# Mutating a nanobody against an Actinomycetota glyoxalase-family protein

The target was a glyoxalase/bleomycin resistance protein/dioxygenase from Actinomycetota.

Target sequence: MARMNPKLTHFAINADDVDATQAFYRAVFGWQFQDYGPPGFVQILDASGSAPIGAIQQRRQLLDDEPTRGFECTFGVDDVEAVRERVLAAGGRILMEKFTISKVGTLIAFEDPGGNPALAMEYDDDAE

Starting nanobody, numbered sequentially like the target: EVQLVESGGGLVQPGGSLRLSCAASGFKLRFFAMAWFRQAPGKEREFVAESANRDKAYYGASVVGRFTMSRDDSKNTVYLQMNSLRAEDTAVYYCAARFPMVDFGGYHYWGQGTLVTVSS

All structures and binding effects here were computed, and none was tested experimentally.

## 1. Ala52Gln

The binder's Ala52, in CDR2, rested against target Gln58. The predicted affinity conferred by Ala52Gln roughly equaled that of the starting design, which remained the incumbent, or best design so far. Glutamine also reached target Arg60, but binder Glu50 and Lys56 lost hydrogen bonds, perhaps canceling any benefit.

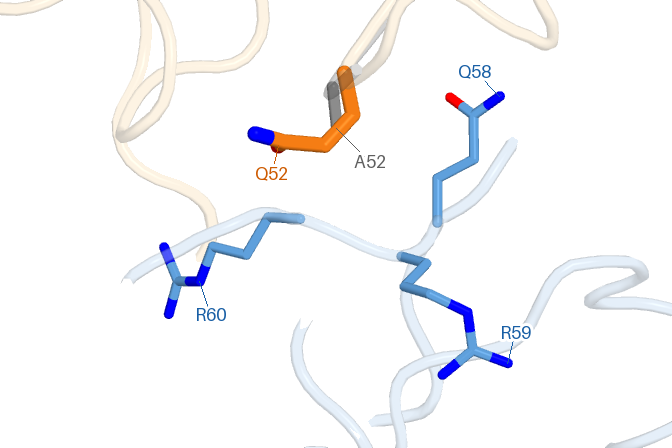
Ala52Gln with the old side chain gray, the new one orange, and target Gln58, Arg59 and Arg60 blue. The close-ups each come from a single predicted structure, whose polar contacts are dashed; the description keeps to bonds found in a majority of the models.

## 2. Phe27Tyr + Phe31Val + Arg98Tyr + Phe104Tyr

In CDR1, Phe27 had no stable contact, while Phe31 lay against target Leu62, Leu95 and Met96. In CDR3, Arg98 touched target Pro38 and Phe104's backbone hydrogen-bonded to target Tyr36. The predicted outcome was a loss of affinity. All three tyrosines found new contacts, but the smaller Val31 no longer reached target Leu95, one possible cost among several changes.

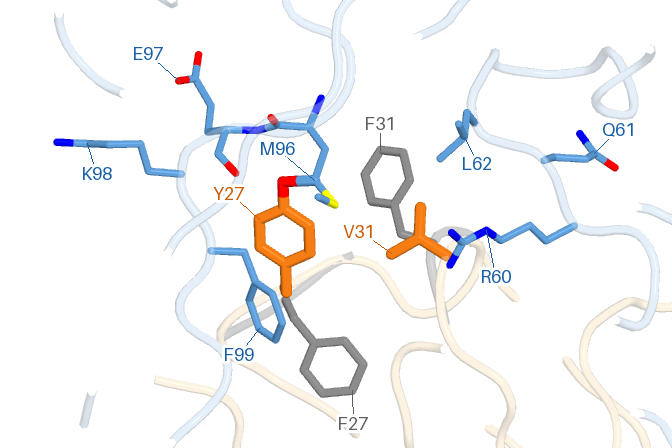
Phe31Val and Phe27Tyr near target Leu62, Met96, Glu97 and Phe99.

## 3. Lys28Asn + Phe31Leu + Phe32Tyr + Asn53Ser

Lys28 had no regular partner, Phe31 covered the target's Leu62 patch, Phe32 touched target Phe99, and Asn53 hydrogen-bonded to the backbone of target Arg59. Together these mutations greatly weakened predicted binding. The variant could not be placed reliably on the target, leaving no contacts to explain the loss.

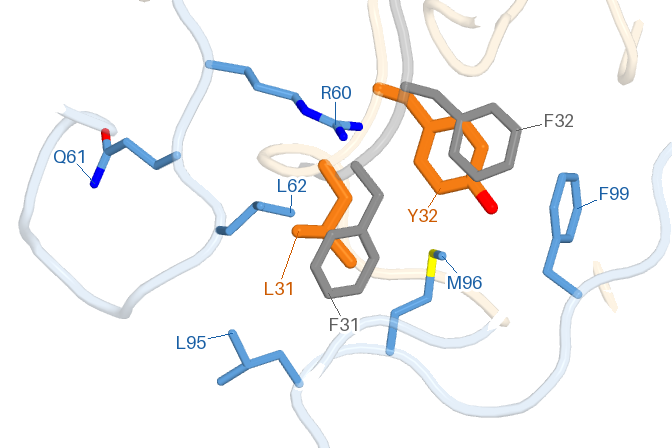
Phe31Leu and Phe32Tyr with target Leu62, Leu95, Met96 and Phe99.

## 4. Asn53Leu

Asn53, in CDR2, offered a single hydrogen bond to the backbone of target Arg59. In the model, Asn53Leu seemed to help binding, and the variant became the incumbent. Leucine gave up that bond and nestled against target Arg59, Arg60 and Pro67. Arginine's charged tip sits on a hydrocarbon stalk, so this polar-looking loop probably offered useful nonpolar surface.

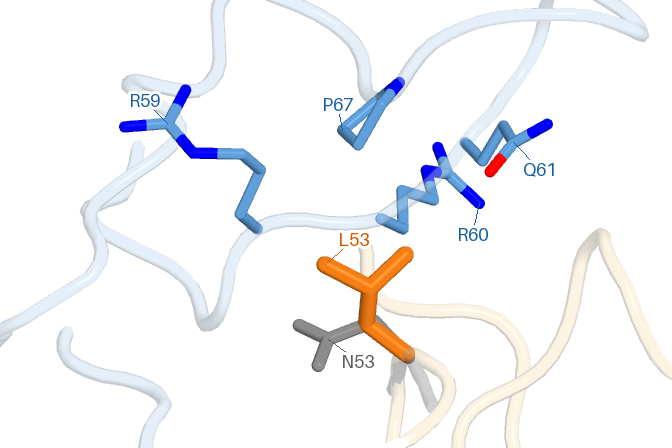
Asn53Leu beside target Arg59, Arg60 and Pro67.

## 5. Pro100Gly + Val102Gly + Gly105Pro + His108Asp

In CDR3, Pro100 touched target Phe41 and His108 touched target Ile101. Val102 contacted target His10, Gln43 and Pro52, and Gly105's backbone hydrogen-bonded to target Tyr36. The mutated binder was predicted to bind more readily, so all four mutations were carried forward.

Gly100 only grazed the target, while Gly102 made backbone hydrogen bonds to target His10 and Gln43. Pro105 settled against target Tyr36, Phe41 and Gln43, and Asp108 against target Phe99. Glycine permits unusual backbone angles and proline restricts them, so the loop may have found a better-fitting shape. No single mutation could be credited.

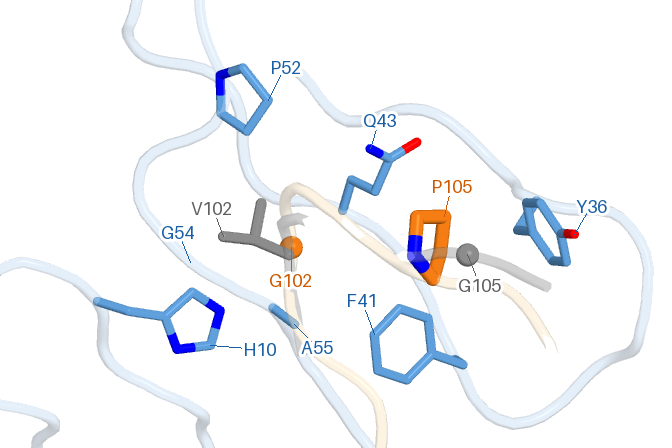
Val102Gly and Gly105Pro among target His10, Tyr36, Phe41 and Gln43.

## 6. Phe31Met + Ser51Leu + Arg98Trp + Gly102Thr

Phe31 covered its hydrophobic patch, Ser51 brushed target Gln58, Arg98 now touched target Phe41, and Gly102 held its two backbone bonds. The variant's predicted affinity trailed far behind the incumbent's. Met31 missed target Leu95, Thr102 lost both bonds, and binder Glu50 let go of target Gln58. Trp98's added contact with target Pro38 apparently could not compensate.

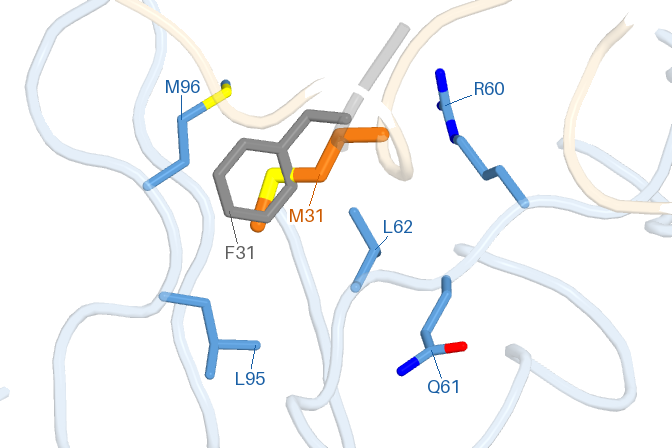
Phe31Met near target Leu62, Leu95 and Met96.

## 7. Pro105Phe

Pro105, in CDR3, sat against target Tyr36, Phe41 and Gln43. The prediction for Pro105Phe was essentially no change in affinity, and proline was kept. Phenylalanine made no lasting contact, and binder Gly102 lost both hydrogen bonds. The contacts did not explain this tolerance, which suggested that neither the proline nor those bonds were indispensable.

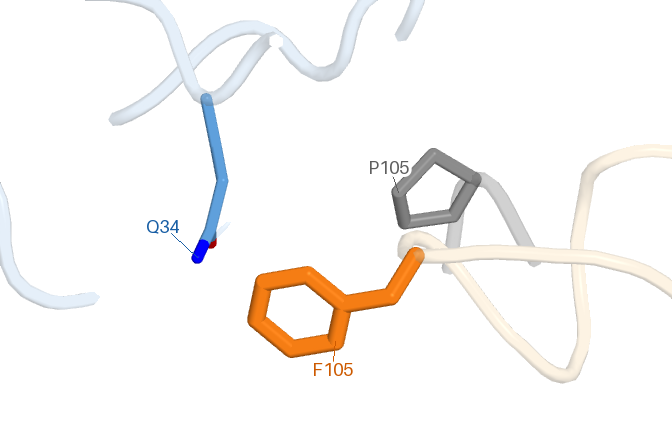
Pro105Phe near target Gln34, with the old binder superimposed on the new pose.

## 8. Arg30Val + Phe31Arg + Tyr58Leu + Asp108Tyr

Arg30 formed a salt bridge with target Asp64, next to Phe31's patch. Tyr58, in CDR2, lay on target Pro39, Gly40 and Gln58, and Asp108 touched target Phe99. These mutations sharply weakened modeled binding. Arg31 took over the salt bridge, but brought a charge to a hydrophobic surface, plausibly a poor trade. Leu58 also lost target Gly40, although Tyr108 gained target Ile101.

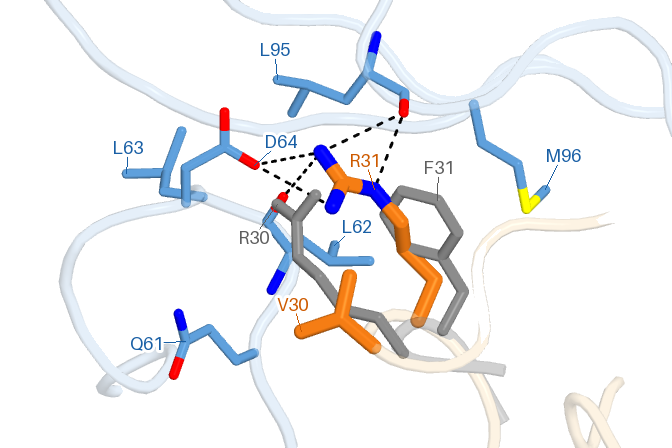
Phe31Arg and Arg30Val around target Leu62, Asp64, Leu95 and Met96.

## 9. Phe31Ile + Ala52Tyr + Tyr58Trp + Gly102Asn

Besides its packing, Phe31 made a backbone hydrogen bond to target Arg60. Ala52 and Tyr58 both met target Gln58, and Gly102 bonded to target His10 and Gln43. In the prediction, this combination seemed to hurt binding badly. Positions 31, 52 and 102 all lost backbone bonds, Ile31 missed target Leu95, and Trp58 missed target Gly40. Bulkier side chains may have prevented a close approach.

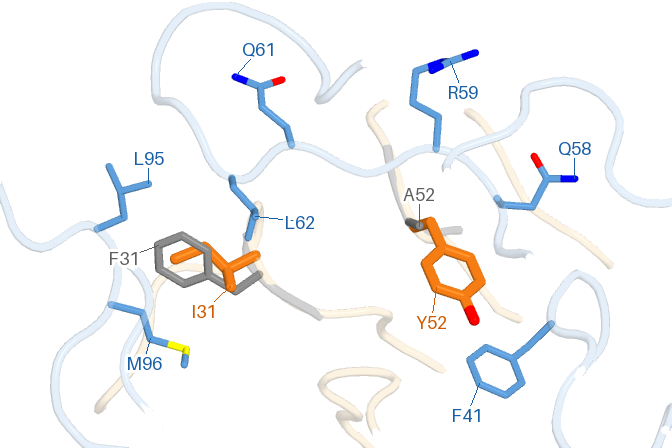
Phe31Ile and Ala52Tyr near target Gln58, Leu62, Leu95 and Met96.

## 10. Leu53Ala

In the incumbent, Leu53 leaned on target Arg60 and Pro67. With alanine there, the binder was expected to bind less readily. The methyl group merely skimmed target Arg59. Taken with Asn53Leu, this suggested that the position needed enough nonpolar bulk to reach the loop, beyond simply shedding a polar group.

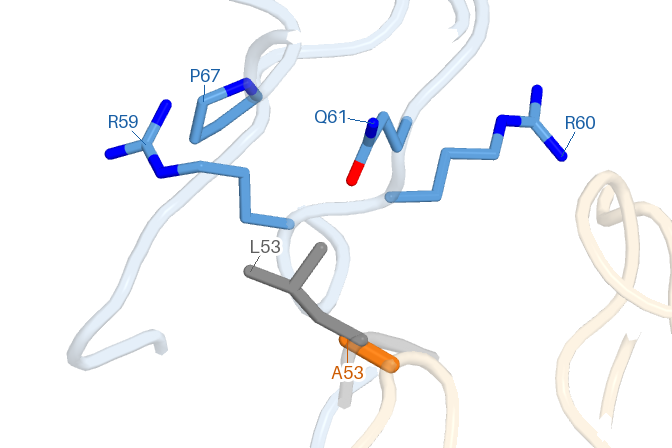
Leu53Ala facing target Arg59, Arg60 and Pro67.

## 11. Phe99Glu

The binder's Phe99, in CDR3, was surrounded by target Arg60, Met96, Phe99, Leu107 and Leu119. The computed affinity with Phe99Glu fell below the incumbent's. Glutamate formed a salt bridge with target Arg60 but abandoned all the hydrophobic packing. An ion pair, which costs water around both charges, probably could not replace a well-buried ring.

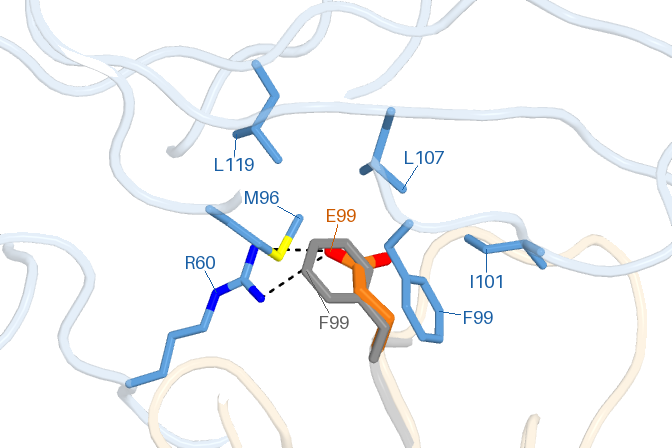
Phe99Glu among target Arg60, Met96, Phe99, Leu107 and Leu119.

## 12. Gly100Asp

Gly100, in CDR3, made only glancing contact with target Phe41 and Gln57. The predicted result of Gly100Asp was lower affinity. Aspartate pressed against both residues, while binder Pro105 slipped off target Gln43. A carboxylate beside an aromatic ring, with no salt bridge, may have cost more than the added contact returned.

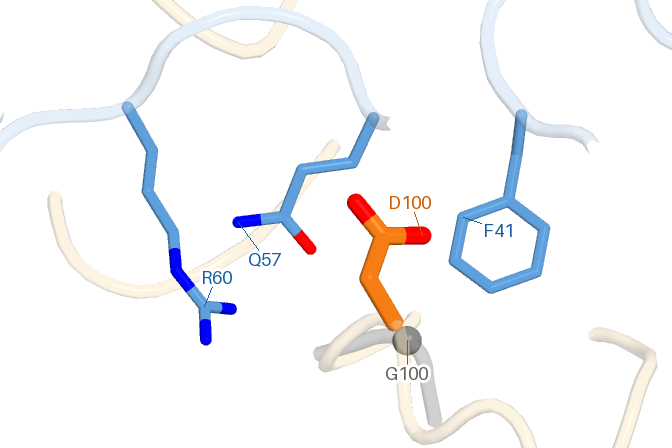
Gly100Asp beside target Phe41, Gln57 and Arg60.

## 13. Phe99Ile

The ring of binder Phe99 reached from target Arg60 to target Leu107 and Leu119. Phe99Ile weakened predicted binding. Isoleucine kept the backbone bond to target Arg60 and touched target Met96, Phe99 and Ile101, but missed both leucines. Since glutamate had missed them too, the pocket seemed to require reach as well as hydrophobicity.

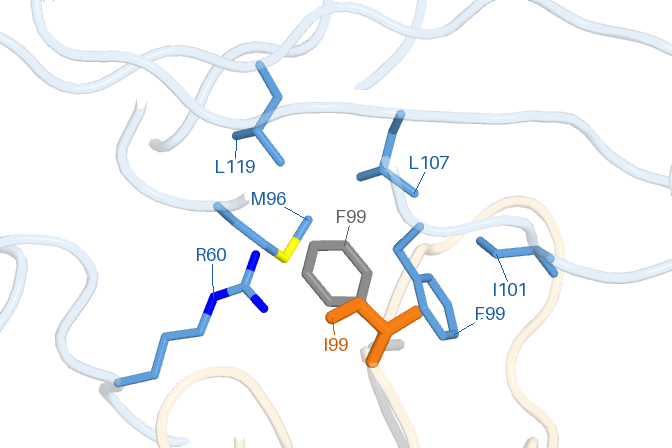
Phe99Ile with target Met96, Phe99, Ile101, Leu107 and Leu119.

## 14. Leu29Phe

Leu29, in CDR1, had no persistent contact with the target. Leu29Phe appeared to help modeled binding, and the variant became the incumbent. Phenylalanine made no stable contact either, but binder Lys28 now touched target Met96 and binder Asp103 touched target Val104. The ring may have acted indirectly by adjusting the loop, though the contacts did not establish this.

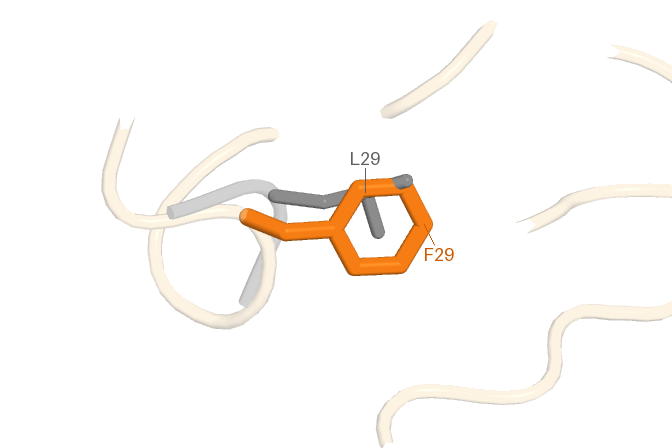
Leu29Phe, with no target residue close enough to be drawn.

## 15. Phe31Ser + Tyr58His + Tyr59Arg + Gly106Ile

Phe31 held its patch, and Tyr58 both packed around target Pro39 and hydrogen-bonded to the backbone of target Val18. Tyr59 and Gly106 lightly brushed target Pro39 and Tyr36, respectively. The variant was predicted to bind far less readily. Ser31 left the hydrophobic patch, His58 lost the bond, and Arg59 and Ile106 found no regular partners. Binder Arg30 also ceded its salt bridge to binder Lys28. Shrinking two aromatic anchors plausibly contributed.

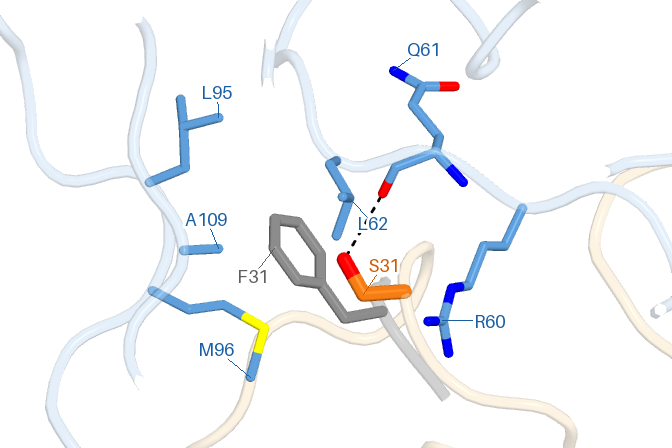
Phe31Ser near target Gln61, Leu62, Leu95 and Met96.

## 16. Leu53Asn + Gly100Pro + Gly102Val + Pro105Gly

These mutations restored four starting residues. Leu53 had packed against the target's Arg60 loop, Gly100 had grazed target Phe41, Gly102 had bonded to target His10 and Gln43, and Pro105 had rested on target Tyr36, Phe41 and Gln43. Predicted affinity dropped far below the incumbent's. Asn53 returned to its lone hydrogen bond, Val102 kept only the bond to target Gln43, and Gly105 hardly met the target. This supported the earlier changes as a group without separating their contributions.

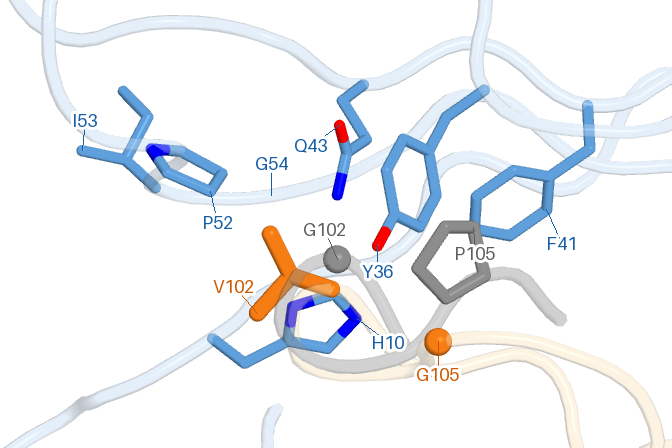
Gly102Val and Pro105Gly near target His10, Tyr36, Gln43 and Pro52.

## 17. Phe31Met + Leu53Asn + Met101Ser + Asp103Ile

Phe31 and Leu53 occupied their usual surfaces. In CDR3, Met101 touched target His10, Thr74 and Ile101, and Asp103 touched target Val104. The computed outcome was a large loss of affinity. Met31 kept all of phenylalanine's partners this time, but Asn53 and Ser101 each exchanged packing for one hydrogen bond, and Ile103 made only faint contacts. Reduced nonpolar burial was a likely contributor.

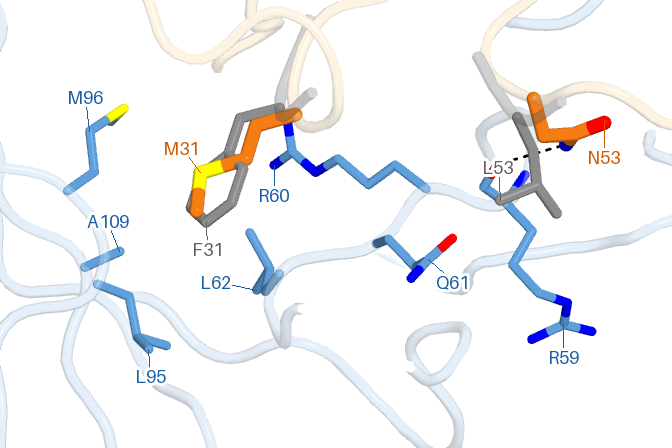
Phe31Met and Leu53Asn around target Arg59, Arg60, Leu62, Leu95 and Met96.

## 18. Arg30Trp

Arg30, in CDR1, paired with target Asp64 and hydrogen-bonded to the backbone of target Gln61. Arg30Trp weakened binding in the model. Tryptophan lay against target Gln61 but made neither polar interaction. This acidic spot apparently valued a complementary charge over added bulk.

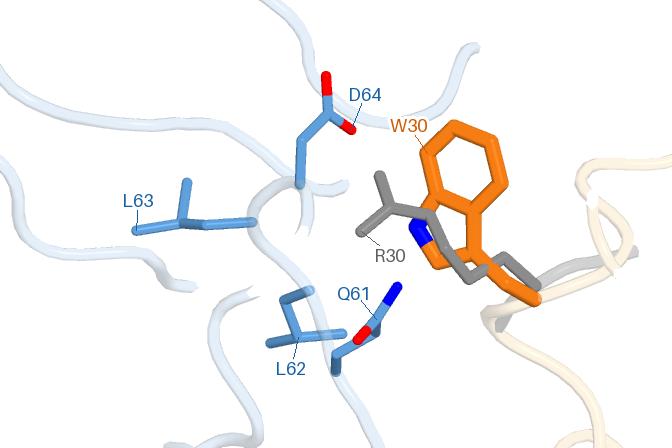
Arg30Trp beside target Gln61, Leu62 and Asp64.

## The resulting design

The best design was variant 14, carrying Leu29Phe + Asn53Leu + Pro100Gly + Val102Gly + Gly105Pro + His108Asp. Its predicted binding was far better than the starting nanobody's, and its interface was modeled with confidence.

Final sequence: EVQLVESGGGLVQPGGSLRLSCAASGFKFRFFAMAWFRQAPGKEREFVAESALRDKAYYGASVVGRFTMSRDDSKNTVYLQMNSLRAEDTAVYYCAARFGMGDFPGYDYWGQGTLVTVSS

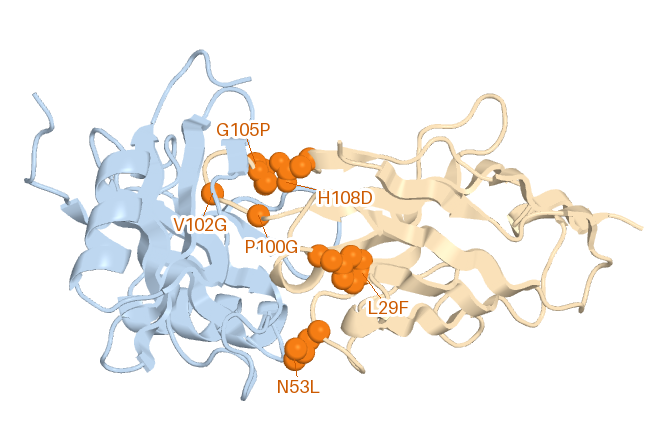
The final complex, with the target pale blue, the binder pale orange, and side chains that differ from the start as orange spheres.

## What the target wanted

The predictions favored a large aromatic residue at binder position 99, reaching target Leu107 and Leu119, and leucine at 53 against target Arg60 and Pro67. They preferred arginine at 30, opposite target Asp64, and phenylalanine at 29, whose effect seemed indirect. Single mutations supported each choice.

They also favored keeping Phe31 on target Leu62, Leu95 and Met96, Tyr58 on target Pro39 and Gly40, and Met101 near target His10. Every variant altering these fared worse, but always with other mutations present. In CDR3, Gly100, Gly102, Pro105 and Asp108 were favored as a set, although position 105 tolerated phenylalanine.

The changes to avoid, by these predictions, were shrinking the hydrophobic anchors, placing an acid at 99 or 100, and trading close packing for an isolated polar bond.